Biochemist: This site on Delta-buthitoxin-Hj1a, a toxin from the scorpion Hottentotta judaicus, mixes acidic, basic and aromatic side chains. How does an antibody Fv cover the greasy rings while finding partners for the charges?

Target: EEVRDAYIAQPHNCVYHCFRDSYCNDLCIKHGAESGECKWFTSSGNACWCVKLPKSEPIKVPGKCH

Starting Fv, heavy (HC) and light (LC) chains: VH: QVQLVQSGGGVVQPGRSLKLSCLASGYIFQDFKHNWVKQRPGRGLEWIGRINVYTGRLHYNQDFKDRFTISRDKSKNTLYLQMNSLRPEDTAVYYCARELNGGLEDWGQGTLVTVSS VL: DIQMTQSPSTLSASVGDRVTITCKASENINTALSWYQQKPGKAPKLLIYGASNLQTGVPSRFSGSGSGTDFTLTISSLQPDDFATYYCGQGYSDPGTFGQGTKVEVK

Predicted structure:
Amino acid sequence: EEVRDAYIAQPHNCVYHCFRDSYCNDLCIKHGAESGECKWFTSSGNACWCVKLPKSEPIKVPGKCH
Amino acid sequence: QVQLVQSGGGVVQPGRSLKLSCLASGYIFQDFKHNWVKQRPGRGLEWIGRINVYTGRLHYNQDFKDRFTISRDKSKNTLYLQMNSLRPEDTAVYYCARELNGGLEDWGQGTLVTVSS
Amino acid sequence: DIQMTQSPSTLSASVGDRVTITCKASENINTALSWYQQKPGKAPKLLIYGASNLQTGVPSRFSGSGSGTDFTLTISSLQPDDFATYYCGQGYSDPGTFGQGTKVEVK
């Protein structure tokens, strides 16, 4: 399955906010990624970034979280 | 209280090796990324690299990748910088720092390394 | 690599002055910009993260603004404790990079 690195998305183009790298790593692995980390995201917050996330998983795209 | 206490510096001859240590306390060491930063006397700051303590994932400034190795020991709450084949231009203060919110929030006190004949 | 350019390199000021330091990134770094203060013989101290967020324990006379490529650190009323060297740094893309520094010295 094809993979890419990205901010994993919740429904409606929303990121997962975070504080600890361990939280994001566990979340990303649960969704089939190799690993994850809590990374600075625009709009004054941190969000989970997944390494080698399966293409079947939604990712944050440009635009608002609804 | 978050604290990073550094050790391992000194005066060494060119071509030798040194291993720097950075002991973390006051937080869960493996929950955060940590960085090494170089500052030559009277000069600015230069990023060496970063380790995610939880995963062990490493990222290096290419200028240092061939001679410097970052590692950690989770059980000792300690971050390391192994410096090999030292040169006079490696003379600097070396800082460890905890990364949070995209910045280097907590810094060690710095360790002086002098490479001189 | 993303170059960070600070202006000015040296700034002479008096207590009470409004001080403004700028930092320009060679490419868009969104808000992934931090400001640091460093005094001789000491480690850098984080002042501002995410371009505009004041770090805990930093006096409110410090503020940051900007996004994209142009960023500003402002000290609204300079105090004796604020004479130091200031650095910006980006954490958007590896390798992380810092500006060359701005020394704020007594006039």

Numbering runs sequentially along each chain, without an antibody scheme.

Structural biologist: Every structure and binding outcome here comes from computation rather than experiment. At the start, CDR-H1 and CDR-H2 meet the target's Phe19 and Arg20 loop, the following helix and the strand around Glu37. CDR-H3 and the LC surround its Trp40.

Biochemist: What does the first trial, LC p.Thr31Tyr in CDR-L1, do?

Structural biologist: It is predicted to be strongly deleterious. Thr31 hydrogen-bonds to target Trp40, whereas the tyrosine variant cannot be placed reliably. The ring may be too bulky here.

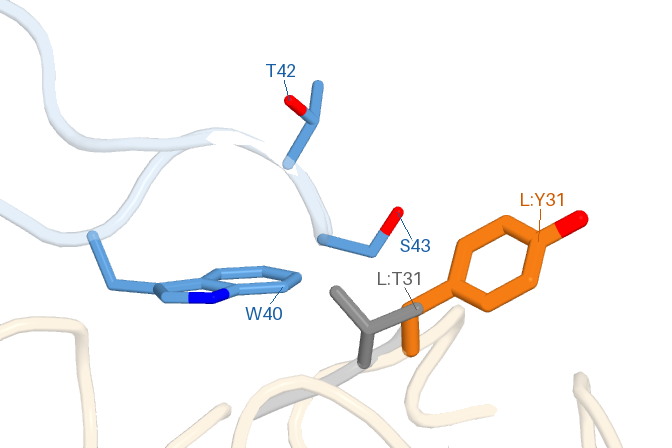
LC p.Thr31Tyr beside target Trp40, Thr42 and Ser43, with the old side chain gray, the new one orange and the target blue. These views use one predicted model apiece and draw its polar contacts as dashes; the text goes by what most predictions agree on, which may be fewer bonds.

Biochemist: And HC p.Asn52Arg, in CDR-H2?

Structural biologist: Expect a much weaker binder. Asn52 only grazes target Asp21, Gly36 and Glu37. Those acids might seem to invite arginine, but no dependable complex emerges, perhaps because the long side chain lacks room.

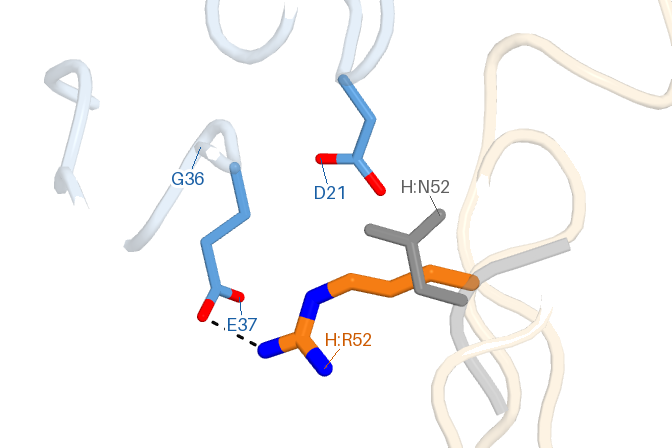
HC p.Asn52Arg with target Asp21, Gly36 and Glu37.

Biochemist: What about HC p.Gly102Asp, in CDR-H3?

Structural biologist: The predicted effect is sharply negative. Gly102 just brushes target Trp40, and with aspartate the binding geometry becomes uncertain. A side chain, especially a charged one, may be hard to accommodate beside that ring.

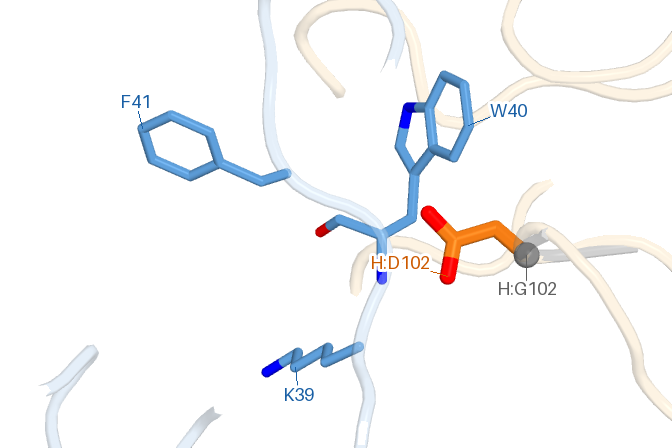
HC p.Gly102Asp, laid onto the earlier design's pose, with target Lys39, Trp40 and Phe41.

Biochemist: Next door, how does HC p.Asn101Ser fare?

Structural biologist: It is expected to hurt badly. Asn101 lies against target Trp40 and hydrogen-bonds to target Asn46. The serine variant has no trustworthy pose; plausibly the shorter side chain cannot do both jobs.

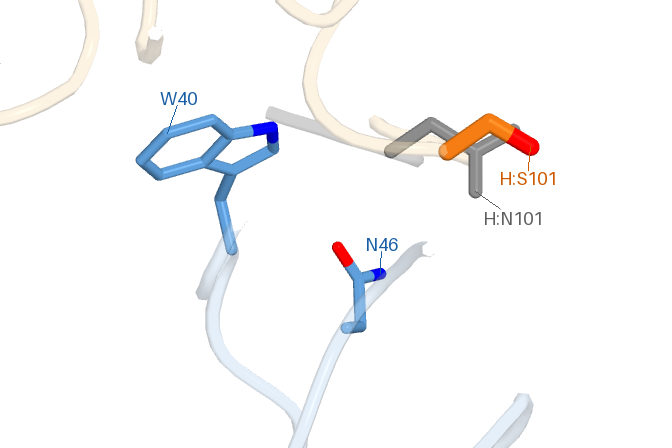
HC p.Asn101Ser with target Trp40 and Asn46.

Biochemist: Back in CDR-L1, what of LC p.Thr31Asp?

Structural biologist: It is predicted to be beneficial and gives the best design so far. Aspartate keeps the hydrogen bond to target Trp40, adds close contact with Trp40 and Thr42, and hydrogen-bonds to the backbone of Ser43. A compact hydrogen-bond acceptor seems to suit this loop.

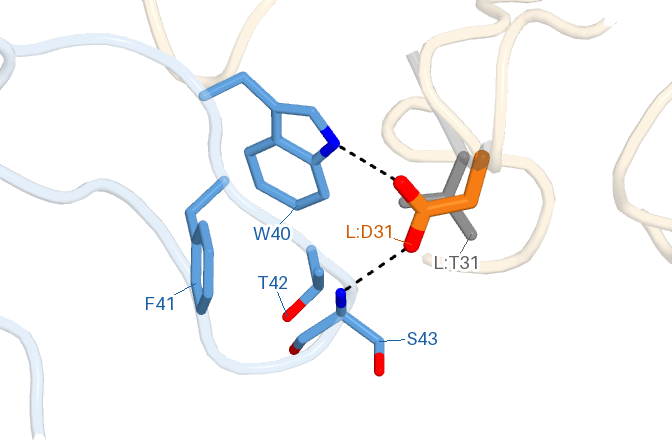
LC p.Thr31Asp with target Trp40, Phe41, Thr42 and Ser43.

Biochemist: With that carried forward, what does HC p.Ile28Asp do in CDR-H1?

Structural biologist: This is expected to be a much stronger binder, and the edit stays. Ile28 has no lasting contact with the target, whereas Asp28 forms a salt bridge with its Arg20. HC Asp31, already paired with that arginine, gains a hydrogen bond to the backbone of target Ser22. The second acid probably helps anchor the whole loop.

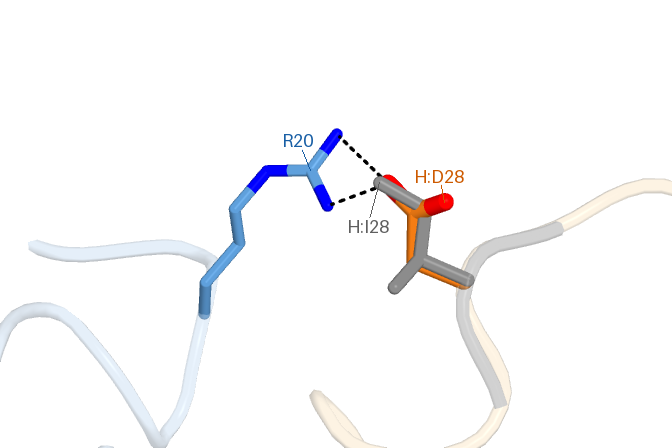
HC p.Ile28Asp with target Arg20.

Biochemist: How about LC p.Gly50Arg, in CDR-L2?

Structural biologist: The predicted effect is strongly negative against the best design so far. Gly50 sits at the fringe of target Trp40, and the arginine variant finds no convincing placement. Crowding is a likely cause.

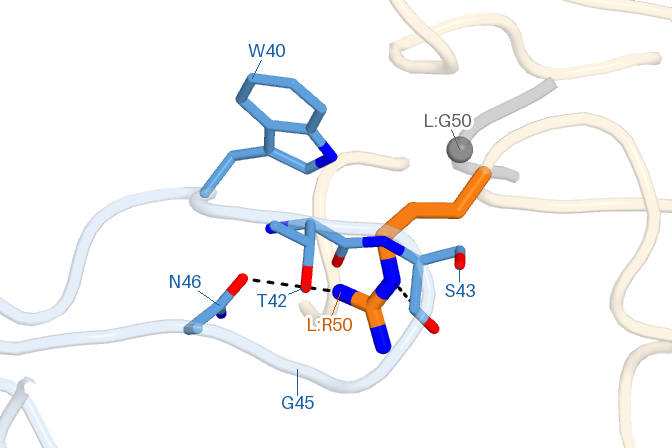
LC p.Gly50Arg with target Trp40, Thr42, Ser43, Gly45 and Asn46.

Biochemist: Returning to CDR-H2, what about HC p.Asn52Val?

Structural biologist: It is expected to help, and joins the two new aspartates in the best design so far. Where asparagine skims target Asp21 and Glu37, valine rests against both, and HC Thr55 now meets target Asn25. Given the arginine result, compact shape seems to matter more here than opposite charge.

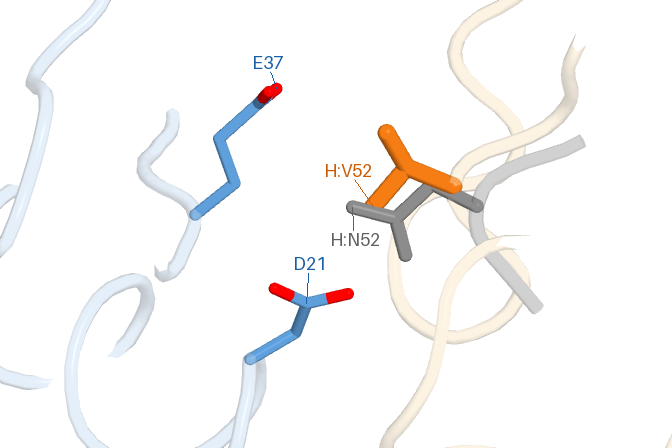
HC p.Asn52Val with target Asp21 and Glu37.

Biochemist: And valine in CDR-L1, LC p.Asp31Val?

Structural biologist: That is predicted to be deleterious, so aspartate stays. Valine loses the hydrogen bonds to target Trp40 and Ser43 and retains only a glancing touch on Ser43. HC Lys33, HC Leu100 and LC Tyr49 also lose packing against target Asp21, Phe19 and Trp40, respectively. The polar contacts may steady the wider interface.

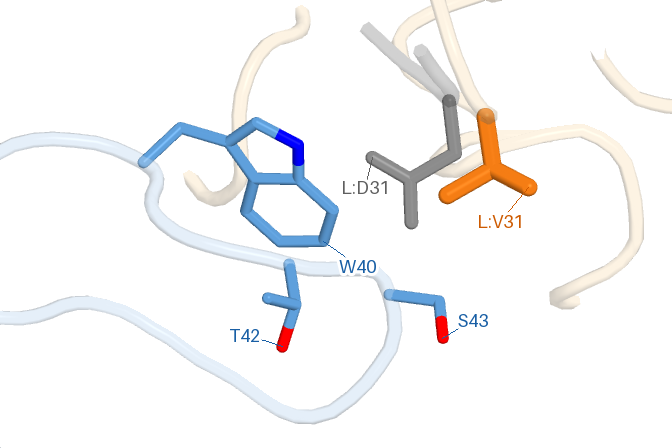
LC p.Asp31Val with target Trp40, Thr42 and Ser43.

Biochemist: What happens with HC p.Gly102Leu?

Structural biologist: It is expected to hurt. Leucine does settle against target Trp40, but LC Asp31 loses its contact with target Thr42 and its bond to Ser43, while HC Lys33 loses packing against target Asp21. Filling this space apparently displaces more useful contacts, so glycine remains.

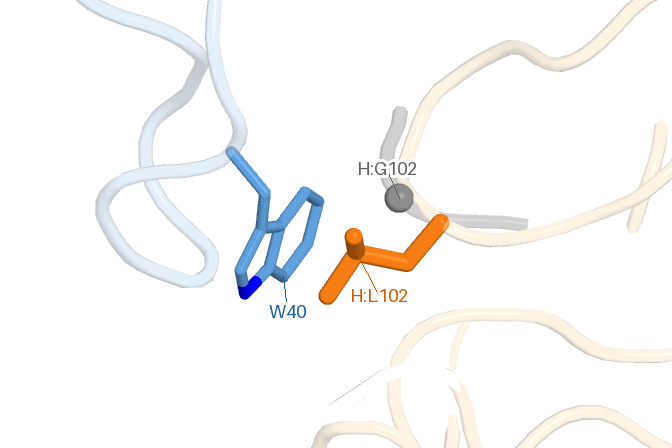
HC p.Gly102Leu with target Trp40.

Biochemist: And LC p.Asn53Thr, in CDR-L2?

Structural biologist: It is predicted to be neutral and is not adopted. Asparagine's marginal contact with target Trp40 disappears, suggesting that it contributes little.

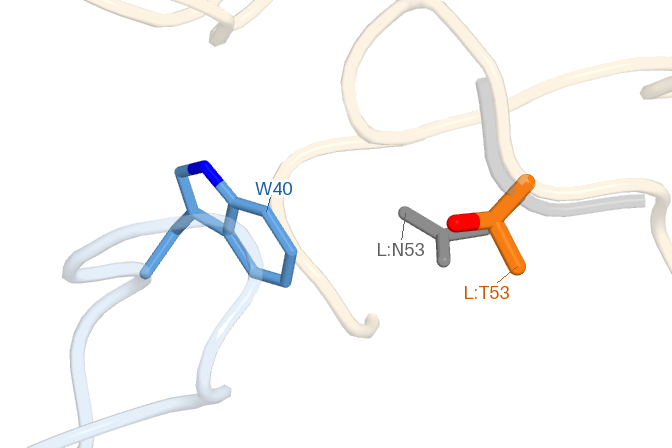
LC p.Asn53Thr with target Trp40.

Biochemist: What does HC p.Asp31Gly do in CDR-H1?

Structural biologist: The result is expected to be a weaker binder. Aspartate lies along target Arg20, forms a salt bridge with it and hydrogen-bonds to Ser22. Glycine keeps only the main-chain hydrogen bond to target Asp21. HC Lys33 gains a backbone bond to that same residue, apparently too little to compensate.

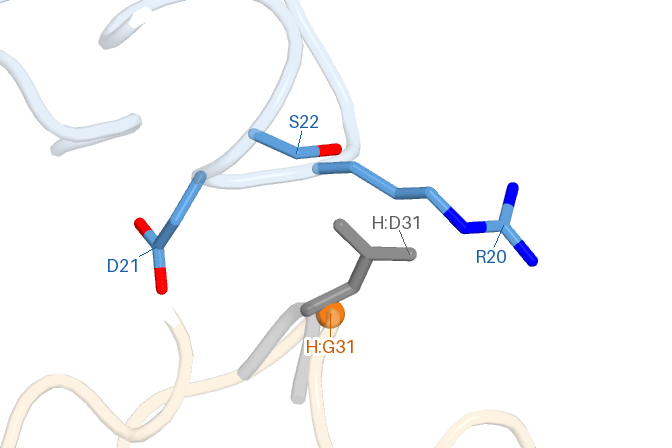
HC p.Asp31Gly with target Arg20, Asp21 and Ser22.

Biochemist: How does HC p.Asn101Pro compare with the best design so far?

Structural biologist: Its predicted effect is negative. Proline touches target Asn46 but gives up the hydrogen bond to it and the contact with Trp40. HC Asp31 also loses its bond to the target's Ser22 backbone, and LC Asp31 its contact with target Thr42. As with serine, asparagine's double role seems hard to replace.

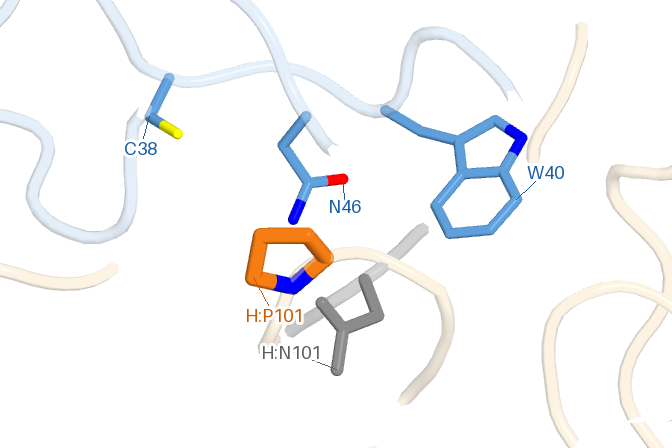
HC p.Asn101Pro with target Cys38, Trp40 and Asn46.

Biochemist: What about HC p.Gln30Glu, in CDR-H1?

Structural biologist: It is expected to make no real difference, so glutamine stays. Neither residue engages the target steadily. An added acid in this loop presumably needs a partner within reach.

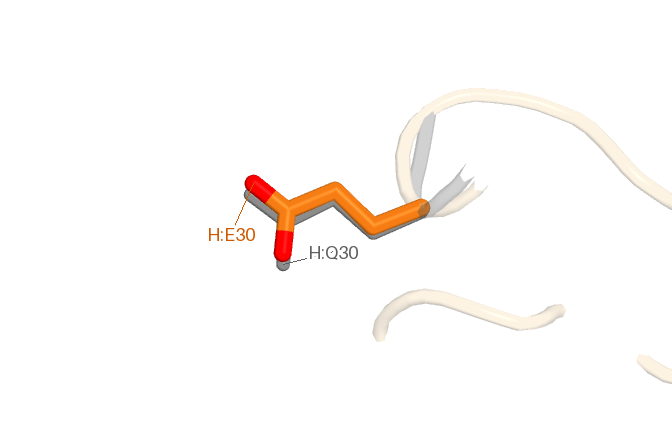
HC p.Gln30Glu, with no target residue close enough to be drawn.

Biochemist: And HC p.Asp31Ala?

Structural biologist: It is predicted to be deleterious. Alanine keeps contact with target Arg20 and the main-chain bond to Asp21, but loses the salt bridge and the hydrogen bonds to Ser22. Together with glycine, this points to the carboxylate as the valuable part.

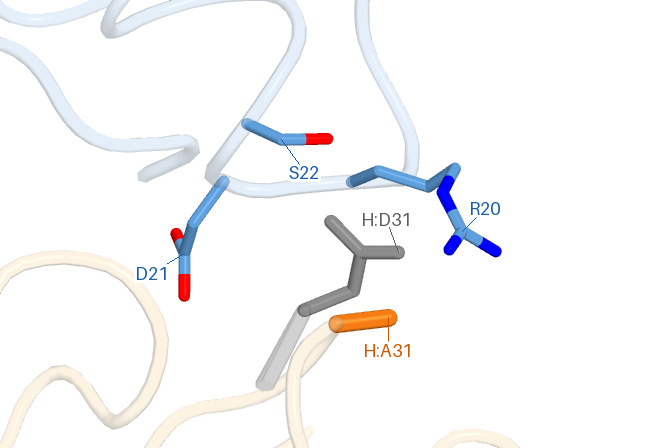
HC p.Asp31Ala with target Arg20, Asp21 and Ser22.

Biochemist: Which design comes out best overall?

Structural biologist: The one combining LC p.Thr31Asp, HC p.Ile28Asp and HC p.Asn52Val. It is expected to be a much stronger binder than the start, and its interface is confidently modelled.

Final design: VH: QVQLVQSGGGVVQPGRSLKLSCLASGYDFQDFKHNWVKQRPGRGLEWIGRIVVYTGRLHYNQDFKDRFTISRDKSKNTLYLQMNSLRPEDTAVYYCARELNGGLEDWGQGTLVTVSS VL: DIQMTQSPSTLSASVGDRVTITCKASENINDALSWYQQKPGKAPKLLIYGASNLQTGVPSRFSGSGSGTDFTLTISSLQPDDFATYYCGQGYSDPGTFGQGTKVEVK

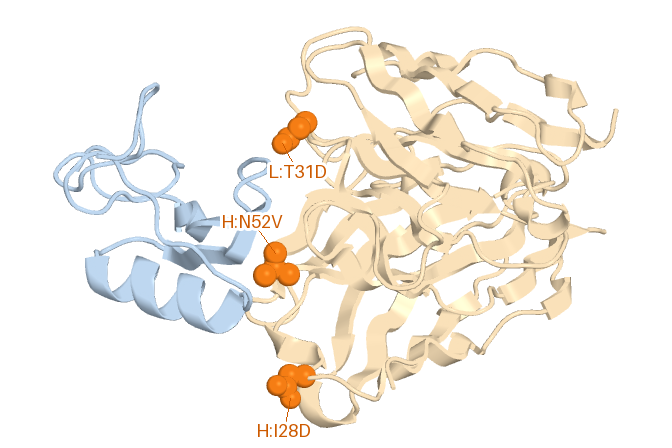
The whole final complex, with the target pale blue, the binder pale orange and side chains that differ from the start as orange spheres.

Biochemist: So what does this target want from a binder?

Structural biologist: The predictions favor aspartates at HC 28 and 31, both pairing with target Arg20, with the latter also bonding to Ser22. Around target Trp40, they favor short polar side chains that combine packing with hydrogen bonding: LC Asp31, reaching the target's Ser43 backbone, and HC Asn101, reaching its Asn46. Against target Asp21 and Glu37, they favor a compact valine at HC 52.

Other contacts are modelled but untested by edits. HC Phe32 and Leu100 cover target Phe19, HC Lys33 pairs with target Asp21, HC Tyr54 and Thr55 meet the target's helix, HC Arg57 lies against its Val51, and LC Tyr49 flanks its Trp40.

The predictions favor keeping glycine at HC 102 and LC 50, and avoiding long or bulky side chains at HC 52 and LC 31. They also disfavor giving up the hydrogen-bonding groups at HC 31, HC 101 and LC 31, even when the replacement still touches the target.